# Design review of a minibinder against a DUF3906 family protein

The target was a DUF3906 family protein from Bacillales, or possibly one domain of it.

Target sequence: MYLYRLEVECDKGKLVVITAAEDEEKAFSAVDEHVERHFLTMPDIREVTLLEKKRISPGTAYVIET

Starting binder sequence: NNNNSYYEISYEQAVEILKRLAMKVGARLYIELGTIAEIKKKGSKKAIEIDINELAASKDYKEILIREFKKEFGDLITEEDILEVIKEV

Here is the predicted structure of the unmutated complex.
């Protein structure tokens, strides 16, 4: 089980998605599912980039500067 | 020589070209850990898979792009469309 950090480029702008998944394919599928549910209208997703993965254990985290 | 790590285009140029070509055919660009690009329409069995660094280093990168996009999306894109995108980036 891994914690993935992804970036999504769509017509709504750039999104950061962090998801727990068993592999990269499931991480991409989780992004599609959750981004599509997040908006009232389906966004035009142009690019999905898987940037990082970490094996999950107590204390696993990403630090994101905003 | 062994410094064949020379790049014909930058990594960033390769990604931008792939993104623009995907948009022209109504497909999405997926990038895995900075190395593998996959270009496919949602729900489609058809996909282009390209190693981004290998593409950027290839003297034949234009021909690779023409071959791959024509093979998977030849009804949606012409060689001239592909060369125009390359020239713009």
């Amino acid at each position: 089980m891994y914690l993935y950090r992804l970036e999504v480029e769509c017509d709504k702008g750039k999104l950061v998605v962090i998801t727990a998944a068993e592999d990269e394919e499931k991480a991409f599928s989780a992004v599609d599912e959750h981004v599509e549910r997040h908006f009232l209208t389906m966004p035009d997703i142009r690019e999905v980039t898987l940037l990082e993965k970490k094996r999950i254990s107590p204390g696993t985290a990403y630090v994101i500067e905003t | 020589n062994n410094n064949n790590s020379y790049y014909e285009i930058s990594y960033e140029q390769a990604v931008e070209i792939l993104k623009r070509l995907a948009m022209k055919v109504g497909a999405r660009l997926y990038i895995e850990l900075g190395t593998i690009a996959e270009i496919k329409k949602k729900g489609s069995k058809k996909a282009i898979e390209i190693d981004i660094n290998e593409l950027a280093a290839s003297k034949d990168y234009k021909e690779i792009l023409i071959r791959e996009f024509k093979k998977e999306f030849g009804d949606l894109i012409t060689e001239e469309d592909i060369l125009e995108v390359i020239k713009e980036v």

All structures and binding outcomes described here were computed predictions, and none was measured.

## Variant 1: V15G+R28Y

Binder Val15, in the first helix, grazed target Glu47, while binder Arg28, on the first strand, formed a salt bridge with target Asp32 and lay against Ile45. Basically, V15G+R28Y pushed predicted binding downward, and the starting design remained the parent sequence. The variant could not be placed reliably on the target. Glycine may have loosened the helix and tyrosine removed a positive charge, but their effects could not be separated.

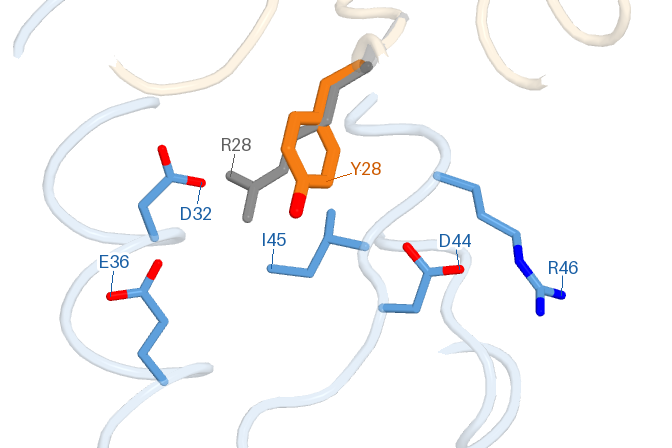
R28Y laid onto the parent's pose, with the old side chain in gray, the new one in orange and target residues, including Asp32, Glu36 and Ile45, in blue. Each close-up shows one of several predicted models, with close polar atoms joined by dashes; the description keeps to bonds found in a majority of the models.

## Variant 2: L29G+L33N

Binder Leu29, on the first strand, made backbone hydrogen bonds with target Arg46 and Val48 and rested on Glu47. Binder Leu33, in the following loop, bonded to the backbone of target Leu50 and touched Leu50 and Glu52. For predicted binding, L29G+L33N was detrimental, and the pair was dropped. No dependable pose emerged. Either a more flexible strand or the loss of nonpolar packing could have been responsible.

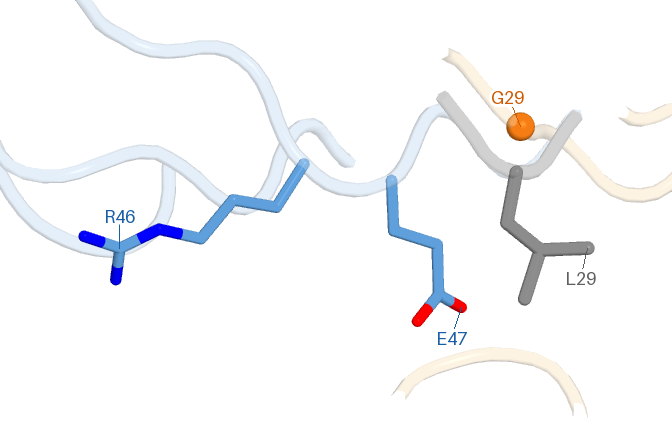
L29G superimposed on the parent's pose, beside target Arg46 and Glu47.

## Variant 3: R28H

Histidine replaced binder Arg28, the strand residue that met target Asp32 and Ile45. Modelled binding for R28H showed a loss relative to the parent sequence, which was kept. The binder's placement was uncertain. Histidine is shorter than arginine and mostly uncharged, so it probably could not maintain the salt bridge.

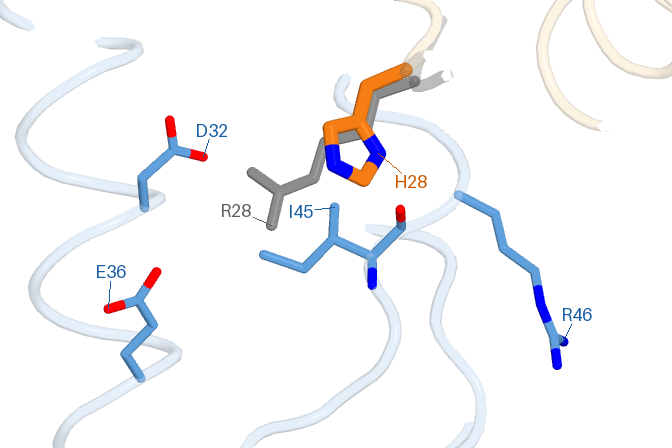
R28H with target Asp32, Glu36, Ile45 and Arg46.

## Variant 4: K42D

This mutation reversed the charge of binder Lys42, a loop residue with no consistent target contact. The K42D variant was predicted to engage the target less strongly than the parent sequence did, and was set aside. It had no reliable pose, so contacts did not explain the result. Repulsion from nearby target Glu36 was one possibility.

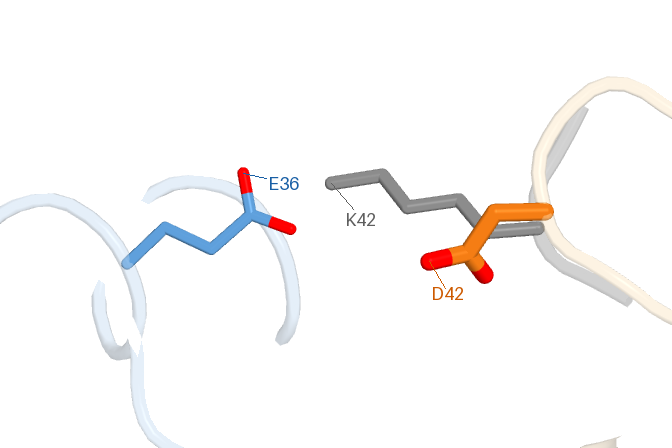
K42D laid onto the parent's pose, near target Glu36.

## Variant 5: L29A+E32D

Both mutations fell on the binder's first strand, where Leu29 paired with target Arg46 and Val48 and Glu32 sat close to the like charge of target Glu24. In summary, L29A+E32D was a predicted setback and was not retained. No well-defined complex was obtained. Alanine presumably offered less packing against target Glu47, while aspartate preserved the negative charge.

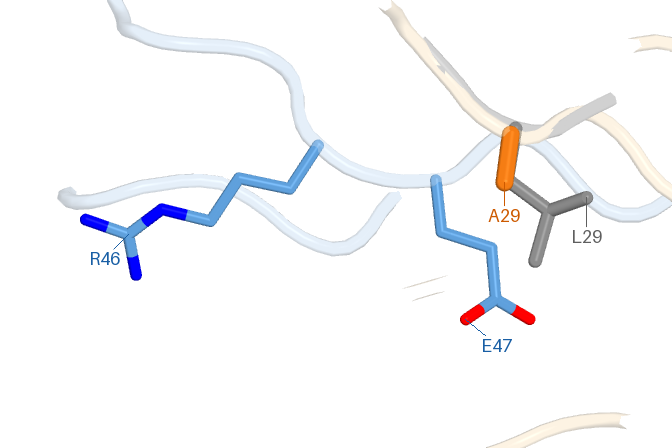
L29A overlaid on the parent's pose, with target Arg46 and Glu47.

## Variant 6: R28K

Lysine took the place of binder Arg28, keeping a positive charge at the position that contacted target Asp32 and Ile45. In a word, the prediction for R28K was worse, and arginine stayed. The pose was again unresolved. Charge alone appeared insufficient, perhaps because arginine's flat guanidinium group reaches farther and can make paired hydrogen bonds with a carboxylate.

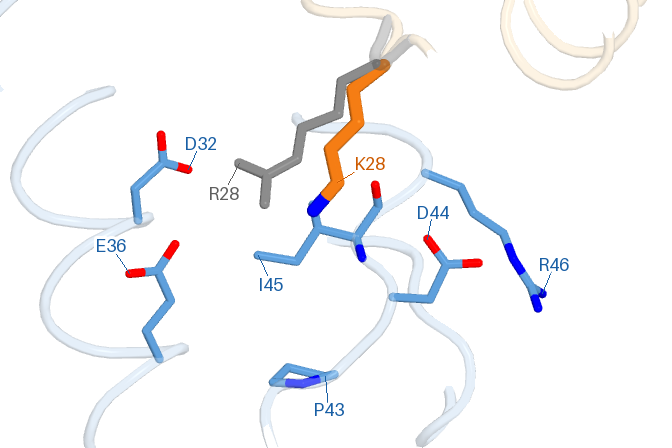
R28K laid onto the parent's pose, with target residues including Asp32, Glu36 and Ile45.

## Variant 7: L29Y

Binder Leu29, which paired with the target backbone and leaned on target Glu47, became tyrosine. L29Y moved expected binding downward, leaving the parent sequence unchanged. There was no trustworthy pose from which to read new contacts. Tyrosine can make the same backbone bonds, so the difficulty probably lay in accommodating its ring.

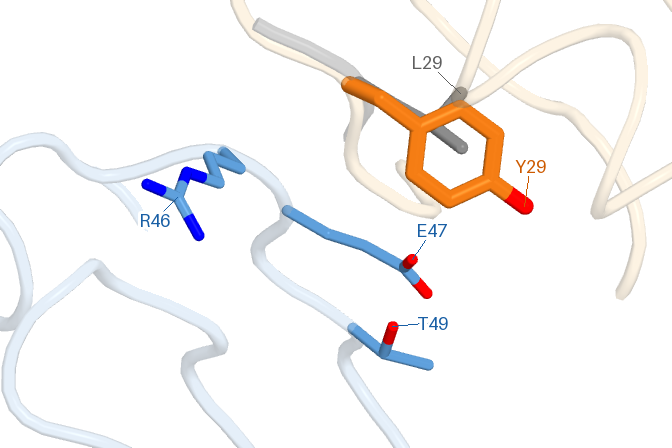
L29Y superimposed on the parent's pose, near target Arg46, Glu47 and Thr49.

## Variant 8: Y30L+I31R

On the binder's first strand, Tyr30 lay against target Phe28 and Val48, while Ile31 touched target Thr49 and made backbone bonds with Val48 and Leu50. For modelled binding, Y30L+I31R was detrimental, and neither mutation was kept. The variant found no convincing placement. It had lost both an aromatic ring and a strand-favoring branched side chain, and either could have mattered.

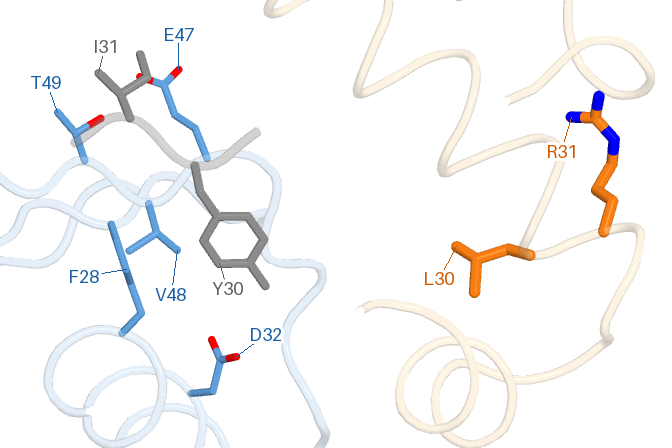
Y30L+I31R laid onto the parent's pose, with target residues including Phe28, Val48 and Thr49.

## Variant 9: Y30W

Tryptophan replaced binder Tyr30, the strand residue resting on target Phe28 and Val48. The computed result for Y30W was a loss of binding relative to the parent sequence, so tyrosine remained. No reliable complex was predicted. Aromatic character was apparently not enough, and the larger indole may have fitted this surface poorly.

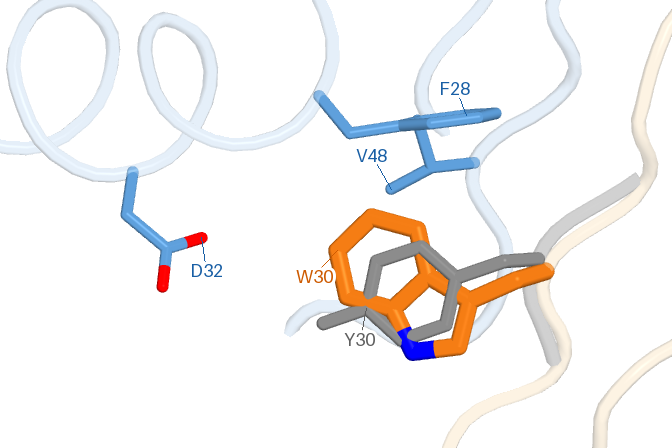
Y30W with target Phe28, Asp32 and Val48.

## Variant 10: V15P+M23E

These mutations lay in the binder's first helix, where Val15 brushed target Glu47 and Met23 lay against target Arg46. The V15P+M23E variant was expected to bind less strongly than the parent sequence and was discarded. Its position on the target was uncertain. Proline may have disrupted the helix, although the loss of methionine's packing could also have contributed.

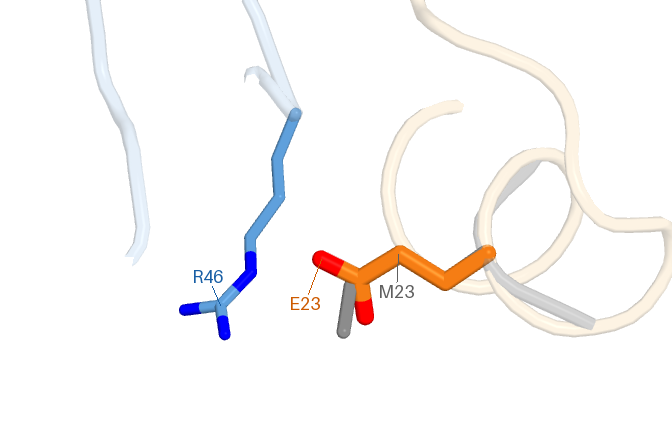
M23E overlaid on the parent's pose, beside target Arg46.

## Variant 11: V15A+E32S

Alanine replaced binder Val15, in light contact with target Glu47, and serine replaced binder Glu32, near target Glu24. In summary, V15A+E32S was a large predicted improvement, and it became the parent sequence.

Ala15 made no consistent target contact, while Ser32 lightly touched target Glu24, Phe28 and Leu50. Binder Tyr30 gained packing and a hydrogen bond with target Asp32. Binder Leu33 picked up target Leu51 but lost its backbone bond to Leu50. Relief of the repulsion from target Glu24 was a plausible cause, since serine is small and neutral. Alanine also suits helices better than valine does, however, and neither mutation was tested alone.

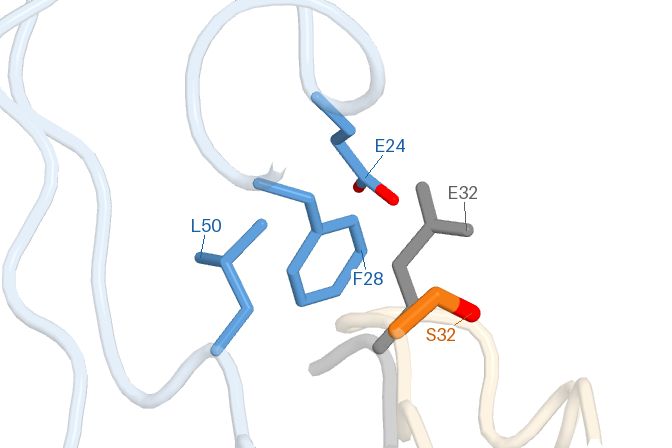
E32S with target Glu24, Phe28 and Leu50.

## Variant 12: T35G

Binder Thr35, on the second strand and without a regular target partner, became glycine. In a word, predicted binding with T35G was better, and the mutation joined the parent sequence. Gly35 had no regular partner either, so the contacts left the gain unexplained. Extra backbone freedom may have helped the adjoining loop settle.

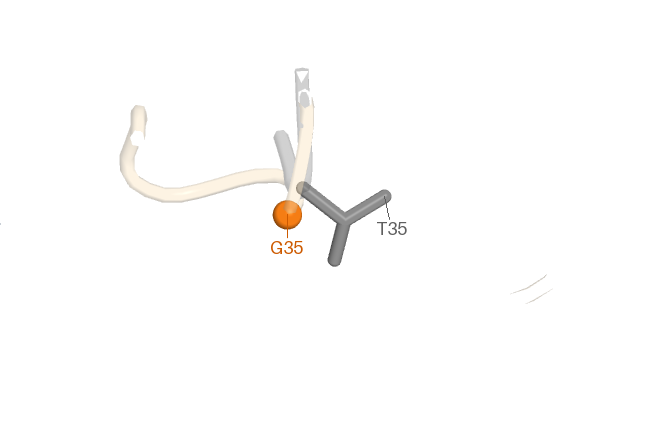
T35G, with no target residue close enough to be drawn.

## Variant 13: L29Y

Tyrosine was tried in the updated parent sequence, where binder Leu29 still bonded to target Arg46 and Val48 and rested on Glu47. Basically, L29Y pushed modelled binding downward, and leucine was retained. Tyr29 kept those contacts, but binder Met23 lost its packing against target Arg46, while binder Lys19 gained a salt bridge to target Glu47. The bulkier ring may have shifted the helix carrying both residues.

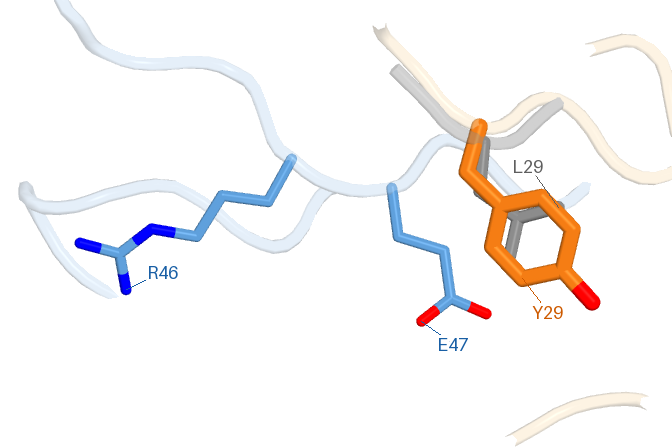
L29Y with target Arg46 and Glu47.

## Variant 14: R28K

Binder Arg28, which by now bridged to both target Asp32 and Glu36 while touching Ile45, was changed to lysine. For predicted binding, R28K was detrimental, and it was not adopted. Lys28 kept the Ile45 contact but made neither salt bridge. This supported the inference that the acidic pair needed arginine's reach and geometry.

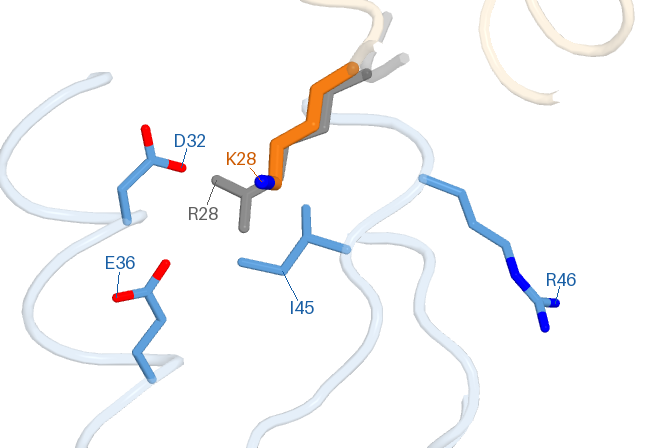
R28K with target Asp32, Glu36, Ile45 and Arg46.

## Variant 15: L29F+Y30I

These mutations replaced binder Leu29, set along target Arg46 to Val48, and binder Tyr30, which contacted target Phe28, Asp32 and Val48. Computed binding for L29F+Y30I showed a large loss relative to the parent sequence, which stood.

Phe29 preserved leucine's contacts, but Ile30 reached only target Phe28 and made no hydrogen bond to Asp32. Binder Met23 and Leu33 lost their packing against target Arg46 and Glu52, respectively, and binder Arg28 lost its bridge to Glu36. Binder Lys19 gained one to target Glu47. The changes at Lys19 and Met23 echoed L29Y, suggesting that a ring at position 29 compounded the cost of removing Tyr30, though neither mutation was isolated.

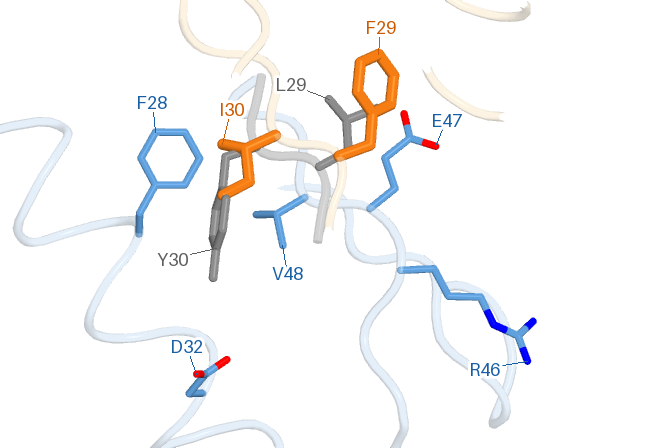
L29F+Y30I with target Phe28, Asp32, Arg46, Glu47 and Val48.

## Variant 16: A27L

Leucine replaced binder Ala27, a loop residue just before the first strand with no persistent target contact. The A27L variant was predicted to engage the target about as strongly as the parent sequence did, and was not carried forward. Leu27 grazed target Arg46, and binder Lys42 came to rest against target Glu36. These additions were presumably too peripheral to matter.

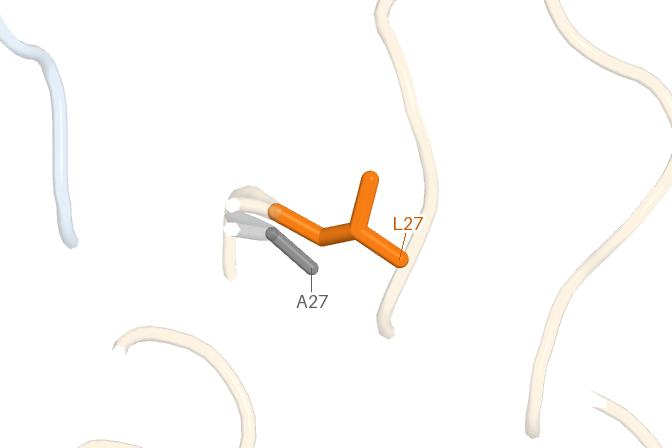
A27L, with no target residue near enough to be shown.

## Variant 17: E38Y

Binder Glu38, on the second strand and lacking any stable target contact, became tyrosine. In summary, E38Y was a predicted improvement and entered the parent sequence. Tyr38 made no stable contact itself, but binder Ile31 gained packing against target Glu47, as did binder Lys42 against target Glu36. The effect was probably indirect, arising from altered packing within the binder or less negative charge toward an acidic site.

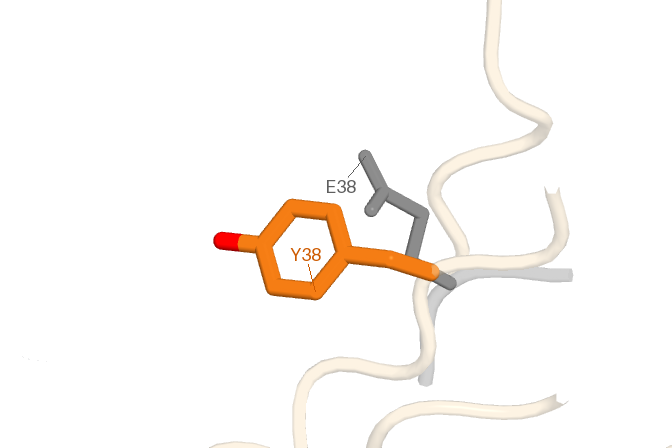
E38Y, with no target residue within drawing range.

## The final design and what the predictions favored

The best design combined V15A+E32S+T35G+E38Y. Its predicted binding was far better than that of the starting design, and its interface was modelled with confidence.

Final binder sequence: NNNNSYYEISYEQAAEILKRLAMKVGARLYISLGGIAYIKKKGSKKAIEIDINELAASKDYKEILIREFKKEFGDLITEEDILEVIKEV

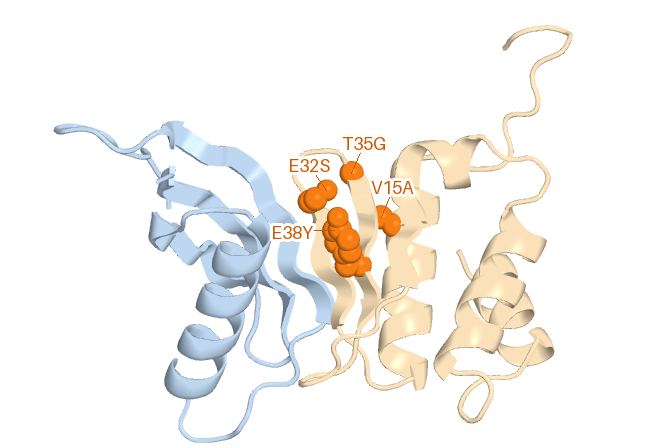
The whole final complex, with the target in pale blue, the binder in pale orange and side chains that differ from the start as orange spheres.

The predictions favored a binder strand paired with the target's backbone, with binder Leu29 bonded to target Arg46 and Val48, and binder Ile31 to Val48 and Leu50. Among the residues tried, arginine did best at binder position 28, bridging target Asp32 and Glu36, and leucine did best at 29. Tyrosine was preferred at 30, where it covered target Phe28 and Val48 and hydrogen-bonded to Asp32.

Around that strand, binder Met23 lay against target Arg46, and binder Leu33 against target Leu50 through Lys53. Binder Lys19 and Lys42 formed salt bridges with target Glu9 and Glu36, respectively. A small neutral residue at binder position 32 was favored together with alanine at 15, while Gly35 and Tyr38 appeared to help indirectly.

The predictions argued against replacing binder Arg28, even with lysine, and against an aromatic ring at 29, tryptophan at 30 or aspartate at 42. Smaller residues at 29, aliphatic residues at 30, and glycine or proline at 15 also fared poorly, although each was tested only alongside another mutation.